Scientist: The target is a NusB/RsmB/TIM44 domain-containing protein from Erysipelotrichia.

Target sequence: MSTNNTRNQNQILAMSCIYDYLTRVEMGEDIDVKALLERVCDAPFADIDTFVSEVFIKVVRNHEEIVAMLQANMNKWKFSRLNRIAQSILLLSVAHYRYVGEVDRSAVIDIAVRMAKRYLDNADYKFINAVLDNTL

Starting minibinder: MIDELLKEVEEGIKKAEEHPDLDLIKKLMKIEQDILFYFKENPEKATPEKLKKVKESIDKLMDLFKKKLQEEGQ

Predicted starting complex, target first:
Amino acid sequence: MSTNNTRNQNQILAMSCIYDYLTRVEMGEDIDVKALLERVCDAPFADIDTFVSEVFIKVVRNHEEIVAMLQANMNKWKFSRLNRIAQSILLLSVAHYRYVGEVDRSAVIDIAVRMAKRYLDNADYKFINAVLDNTL
Amino acid sequence: MIDELLKEVEEGIKKAEEHPDLDLIKKLMKIEQDILFYFKENPEKATPEKLKKVKESIDKLMDLFKKKLQEEGQ
Repeated sequence: MSTNNTRNQNQILAMSCIYDYLTRVEMGEDIDVKALLERVCDAPFADIDTFVSEVFIKVVRNHEEIVAMLQANMNKWKFSRLNRIAQSILLLSVAHYRYVGEVDRSAVIDIAVRMAKRYLDNADYKFINAVLDNTL
Repeated sequence: MIDELLKEVEEGIKKAEEHPDLDLIKKLMKIEQDILFYFKENPEKATPEKLKKVKESIDKLMDLFKKKLQEEGQ
């Protein structure tokens, strides 16, 4: 059995890669995509689930465009001022639905809301739901 | 004031290393994000020593977060 990660585990790994990426960008560091994936996933690149590597690469390549899509649907809130876990969930969701594809809109939103309920404070999942409902 | 936040993160990481707790880890990650924002707005206060502490804390917090997520994903 080569599939040791569940779909949920891979969503969490992808979110974690994006979180680390955003942190490094804010610190002004140059981003080595392969090294970041290997470090966060604790595995050689060849052993990393293709969903994780593909969706993360789409976030990195389309970072500004995805932020612009999200920012357009956030009324008076600034994306840059959101909790970084929330930033990571939102970037993951847009990249998953629009850039990787082959997933239902409702499924992407459900995944995002479940992560928000678990890793953000109580009311924050409502914000995640509202932003994605308008963006996707 | 920023020194107090740096100390809180450092002490919190020691607690989380002994007894991993997702709520504590999430709180520390938020404080670390606030520290980075503060240094971005006040670069003259980001001494090499403080930046080193921030980078060490980020690495430790990411490791703790990943370990906790792996435990919950079982």

Colleague: All the structures and outcomes here are computed, and none is measured.

Scientist: What does G73Y do to the binder?

Colleague: Predicted binding is essentially unchanged. The glycine, in a terminal loop, hydrogen-bonds through its backbone to target Q9. Tyrosine rests against Q9 instead, with no apparent gain, so the starting design remains the current lead.

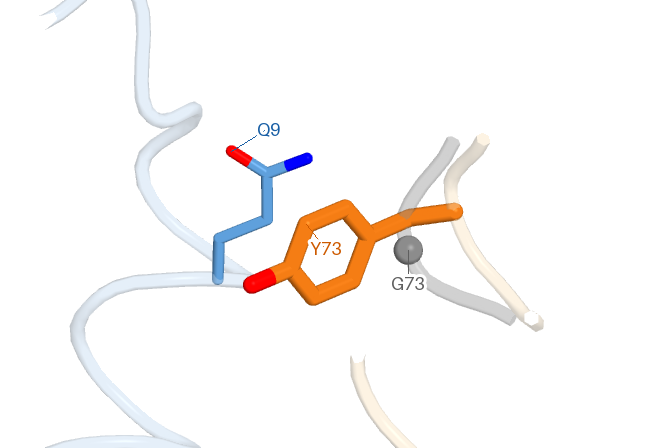
G73Y beside target Q9, with the old residue in gray, the new one in orange and the target's residues in blue. In every panel, a dashed line is a polar contact in that particular model; the text follows the consensus of the predictions, so the two can differ.

Scientist: And K66I, on helix 3?

Colleague: This mutant is about as good a predicted binder, and it is not kept. Lysine hydrogen-bonds to the backbone of target R39 and lies against target V40. Isoleucine retains only the V40 contact, and binder F65 loses touch with target Y119. The lysine's hydrogen bond seems dispensable.

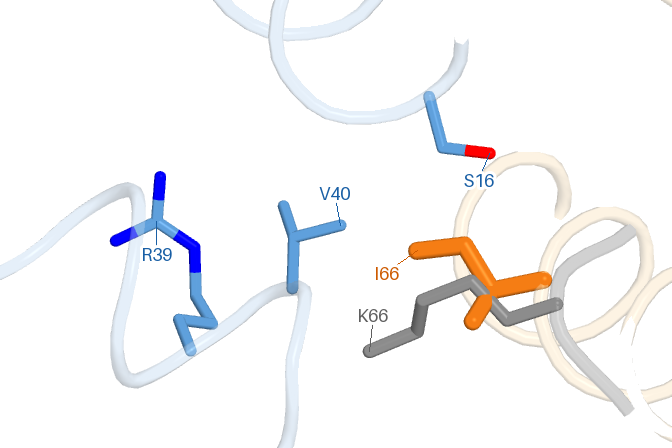
K66I with target S16, R39 and V40.

Scientist: Back in the loop, how does G73S fare?

Colleague: Again predicted binding hardly moves, and the current lead stays. Serine merely grazes target N8, Q9 and I12, without glycine's hydrogen bond, and binder F65 comes off target Y119. With small and large replacements both tolerated, position 73 probably contributes little.

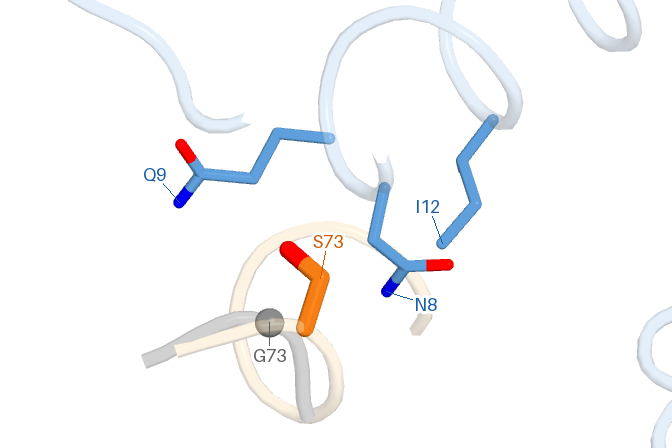
G73S with target N8, Q9 and I12.

Scientist: What about L36F, K66E and E72D together?

Colleague: They are predicted to weaken binding and are dropped. On helix 2, F36 covers target E26 and M27 as leucine does. On helix 3, D72 keeps the salt bridge to target R118 and adds a hydrogen bond to Y119. E66 still touches target V40, but loses the bond to R39 and brings a negative charge near target D20.

That repulsion may outweigh the new salt bridges from binder E32 and K40 to target R84 and E26, respectively. Packing around binder I58 and F65 changes too, so no single edit can be blamed.

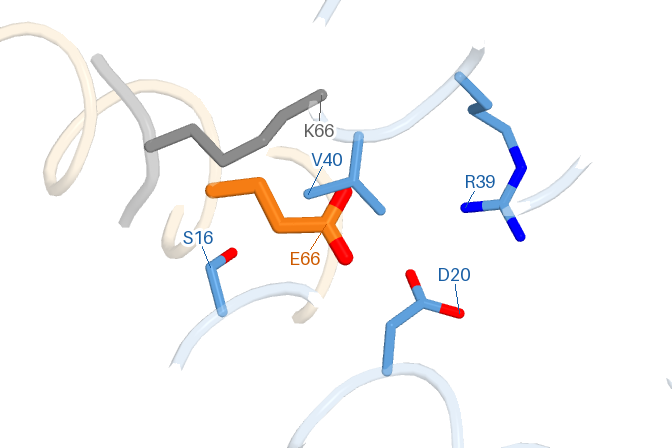
K66E with target S16, D20, R39 and V40.

Scientist: Suppose helix 3 takes K55R, M62L and L69E.

Colleague: That mutant is a better predicted binder and becomes the current lead. R55 keeps lysine's contact with target M27 and forms a salt bridge with target E29, though it also nears the positive R24. L62 touches target Y19, as methionine does, plus S16 and D20. E69 preserves leucine's packing against target I12 and Y119, while adding a salt bridge to R118 and a hydrogen bond to Y119.

Glutamate plausibly suits this spot because its carbon stem can pack while its tip pairs with polar groups, but the edits are not tested separately. Nearby, binder L51 takes up contact with target M27 as binder I58 gives it up.

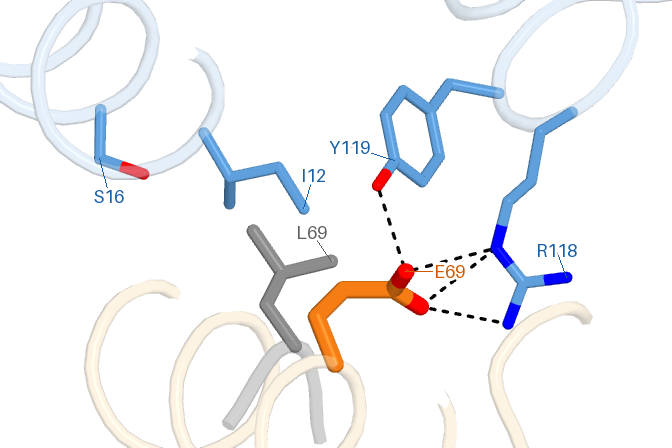
L69E with target I12, S16, R118 and Y119.

Scientist: What happens with L51E, on the same helix?

Colleague: It is predicted to weaken binding sharply, so leucine stays. Leucine lies against target M27, whereas glutamate finds no lasting partner. The binder shifts, and its M29 loses target I85. A charged group is probably a poor match for the greasy methionine on the target.

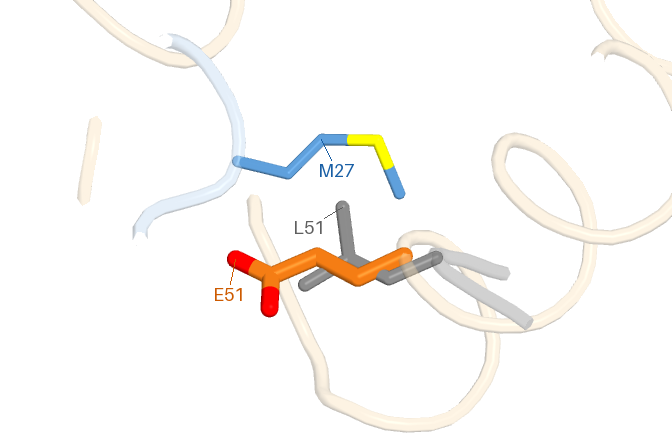
L51E beside target M27.

Scientist: And Q70N, further along helix 3?

Colleague: It gives a poorer predicted binder and is set aside. Glutamine only brushes target Q9. The shorter asparagine makes no stable contact, and the binder sits differently. Losing so faint a contact doesn't explain the result.

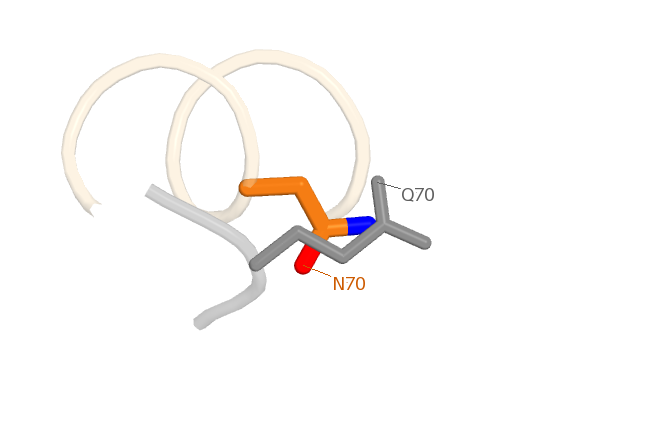
Q70N, with the old binder overlaid on the mutant's pose and no target residue near enough to draw.

Scientist: How about combining K26Q, M29W and Q70V?

Colleague: The mutant is a far poorer predicted binder, with no reliable placement on the target, and the current lead stands. In the current lead, K26 on helix 2 touches target Y119 and hydrogen-bonds to the backbone of R118. Binder M29 nestles against target Y19 and I85, and Q70 skims target Q9. Tryptophan may be too bulky for the methionine's place, but the edits are not separated and there are no trustworthy new contacts to inspect.

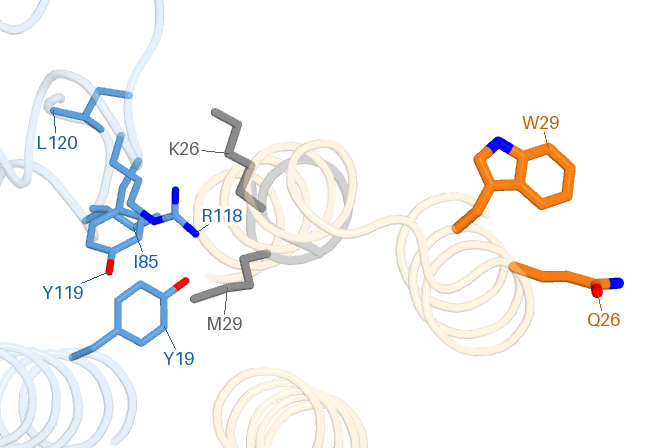
M29W and K26Q, with the mutant overlaid on the earlier design's pose, beside target Y19, I85, R118, Y119 and L120.

Scientist: What does I58H do on helix 3?

Colleague: It is predicted to strengthen binding, and this mutant is now the current lead. Isoleucine touches target T23. Histidine keeps that contact, reaches target Y19 and hydrogen-bonds to target D20. Its ring can both pack and donate a hydrogen bond, which likely suits a patch where an aromatic residue adjoins an acid. The gain comes even though binder L51 leaves target M27 and binder L62 leaves target Y19.

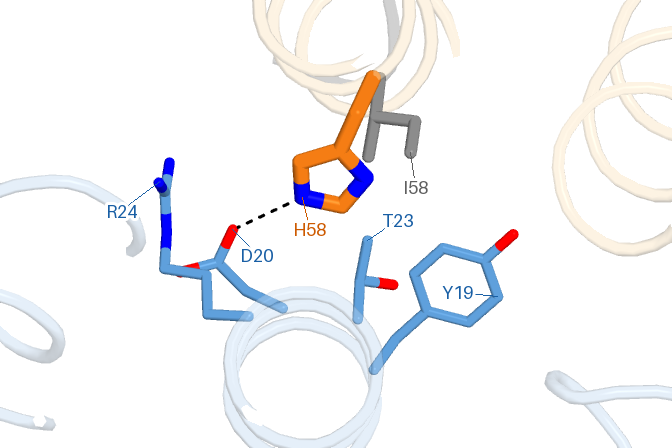
I58H with target Y19, D20, T23 and R24.

Scientist: What if L22Q, L36A and E72G go in together?

Colleague: The result is a poorer predicted binder, so they are not carried forward. On helix 2, L22 lies against target R118 and Y119, while glutamine holds only Y119. L36 covers target E26 and M27, while alanine scarcely reaches E26. G72 loses glutamate's faint touch on target R118. Binder F37 also parts from target R81, although some contacts appear elsewhere. Reduced packing from the leucines is a reasonable explanation, with each edit's share unknown.

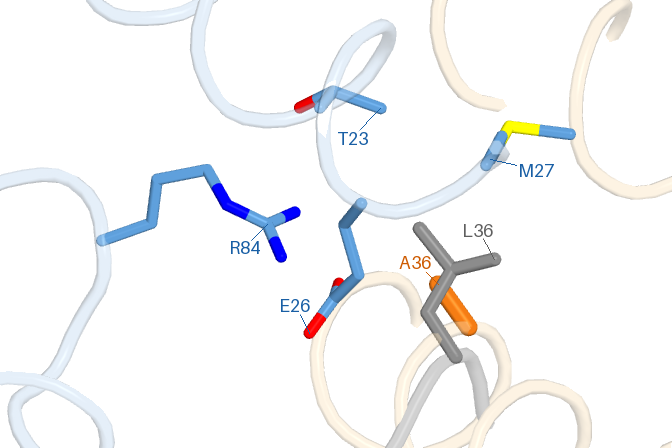
L36A with target T23, E26, M27 and R84.

Scientist: Returning to position 58, how does H58L compare?

Colleague: It is predicted to weaken binding greatly, and histidine stays. Leucine keeps none of histidine's contacts with target Y19, D20 and T23, and binder L36 loses target E26. Leucine cannot hydrogen-bond to D20, but neither can the earlier isoleucine, which still packs on target T23. Shape may therefore matter as well.

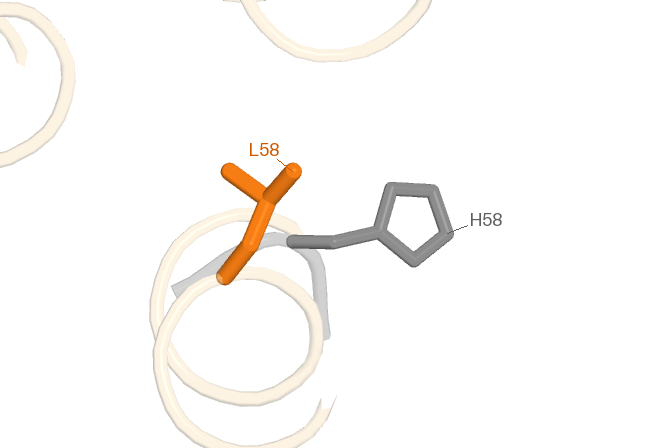
H58L, with the old binder overlaid on the mutant's pose and no target residue close enough to show.

Scientist: And L22D by itself?

Colleague: That makes a poorer predicted binder and is not kept. Leucine's packing against target R118 and Y119 disappears, and aspartate forms no steady contact, even with an arginine nearby. It is probably too short and polar to cover that surface.

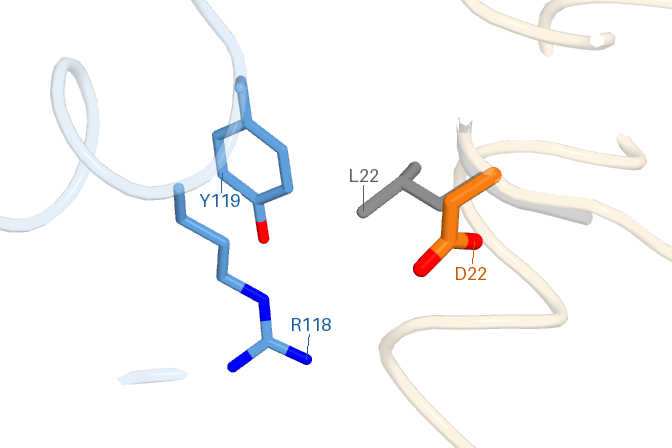
L22D with target R118 and Y119.

Scientist: What about L22E, along with H58F and F65L?

Colleague: Together they are predicted to weaken binding severely, leaving the current lead in place. E22 does form a salt bridge with target R118, but gives up leucine's contact with Y119. F58 sits against target Y19, D20 and T23 without histidine's hydrogen bond. On helix 3, L65 keeps phenylalanine's contact with target Y119 but loses M15, and binder E69 no longer packs against Y119. The new salt bridge apparently cannot make up for these combined losses.

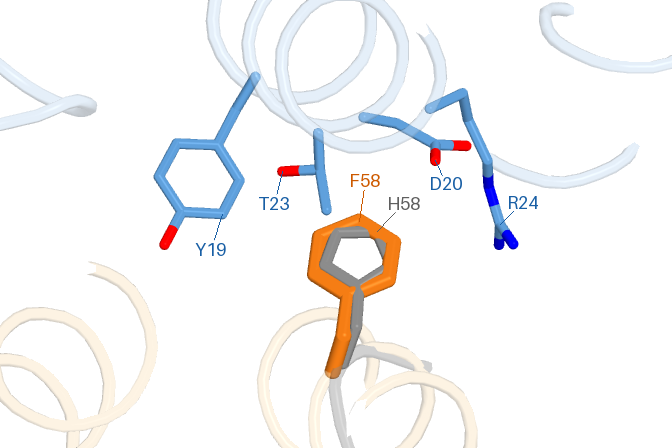
H58F with target Y19, D20, T23 and R24.

Scientist: How does H58F do alone?

Colleague: It too is a much poorer predicted binder and is discarded. The binder adopts another pose, in which phenylalanine has no lasting contact in place of histidine's with target Y19, D20 and T23. This edit is thus enough for a large loss. A ring alone seems insufficient, and histidine's smaller size and ability to bond with D20 probably both count.

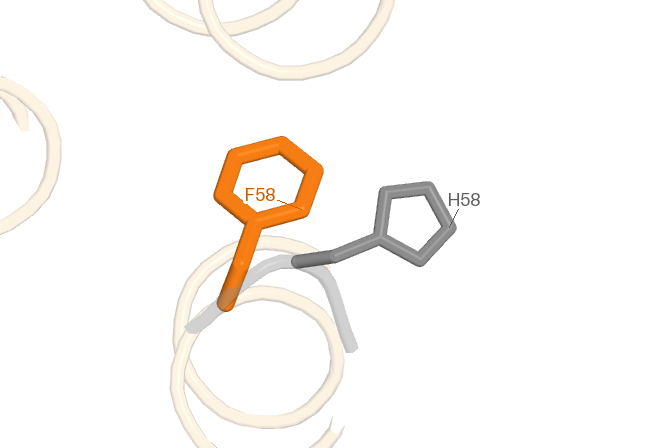
H58F, with the old binder overlaid on the mutant's pose and no target residue within drawing range.

Scientist: What comes of K26L, E32N and L51M?

Colleague: They are predicted to strengthen binding, making this mutant the current lead. L26 rests on target Y119 as lysine does, and an uncharged, hydrophobic side chain may suit that ring better. Position 32, on helix 2, has no regular target contact before or after. M51 just grazes target M27, which leucine no longer holds. Binder K40 also gains contact with target E26, and binder F65 with target I12. These modest changes don't reveal which edit is responsible.

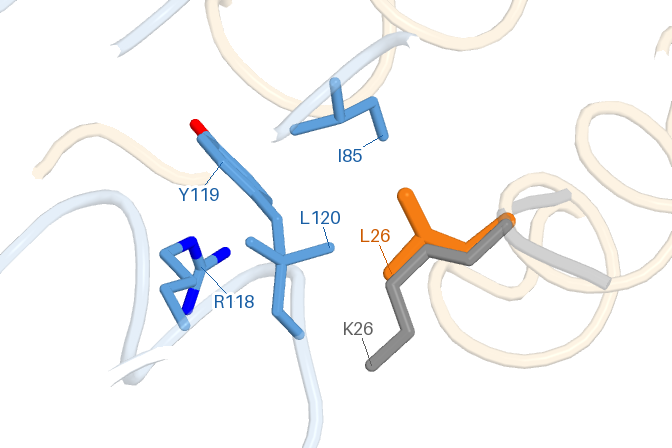
K26L with target I85, R118, Y119 and L120.

Scientist: And M1N, at the binder's amino terminus?

Colleague: Predicted binding is about the same, so methionine stays. Neither residue makes a steady contact with the target from this loop, which fits the lack of effect.

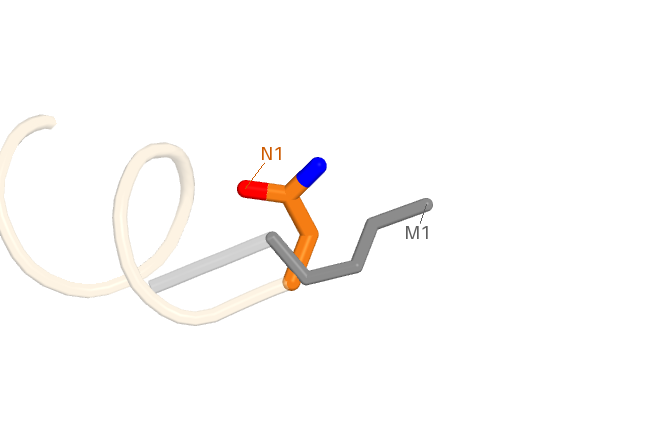
M1N, with no target residue near enough to appear.

Scientist: Which design comes out best overall?

Colleague: The one carrying K26L, E32N, L51M, K55R, I58H, M62L and L69E. It is a far better predicted binder than the starting design, and its interface is modelled with confidence.

Final sequence: MIDELLKEVEEGIKKAEEHPDLDLILKLMKINQDILFYFKENPEKATPEKMKKVRESHDKLLDLFKKKEQEEGQ

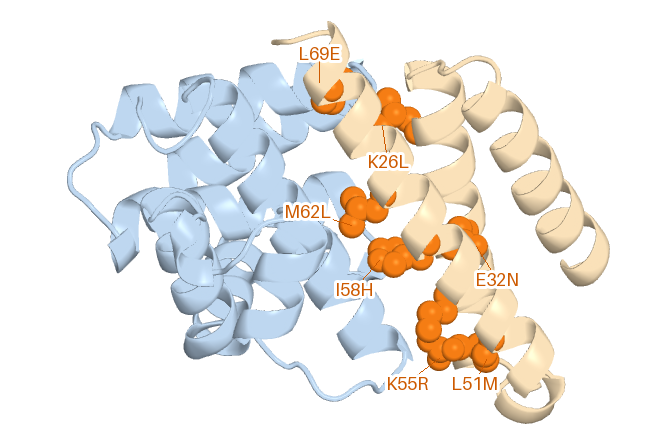
The whole final complex, with the target in pale blue, the binder in pale orange and the side chains that differ from the start as orange spheres.

Scientist: So what does this target want from a binder?

Colleague: The predictions favor hydrophobic packing from helices 2 and 3, with well-placed polar partners. The clearest preference is histidine at binder position 58, against target Y19 and T23 and bonded to D20. Around target Y119, they favor binder L22, L26 and F65, with E69 also pairing with target R118, though the support for L26, F65 and E69 comes from combined edits.

The best design also puts binder M29 on target Y19, L36 on target E26 and M27, and L62 on target S16 and D20. Binder R55 and D59 form salt bridges with target E29 and R24, respectively, and binder Q33 hydrogen-bonds to the backbone of target L82 and R84.

In the binder, the predictions argue against leucine or phenylalanine at 58, aspartate at 22, glutamate at 51 and asparagine at 70. Less certainly, they discourage tryptophan at 29 and an acid at 66, near target D20. Binder positions 1 and 73 appear to matter little.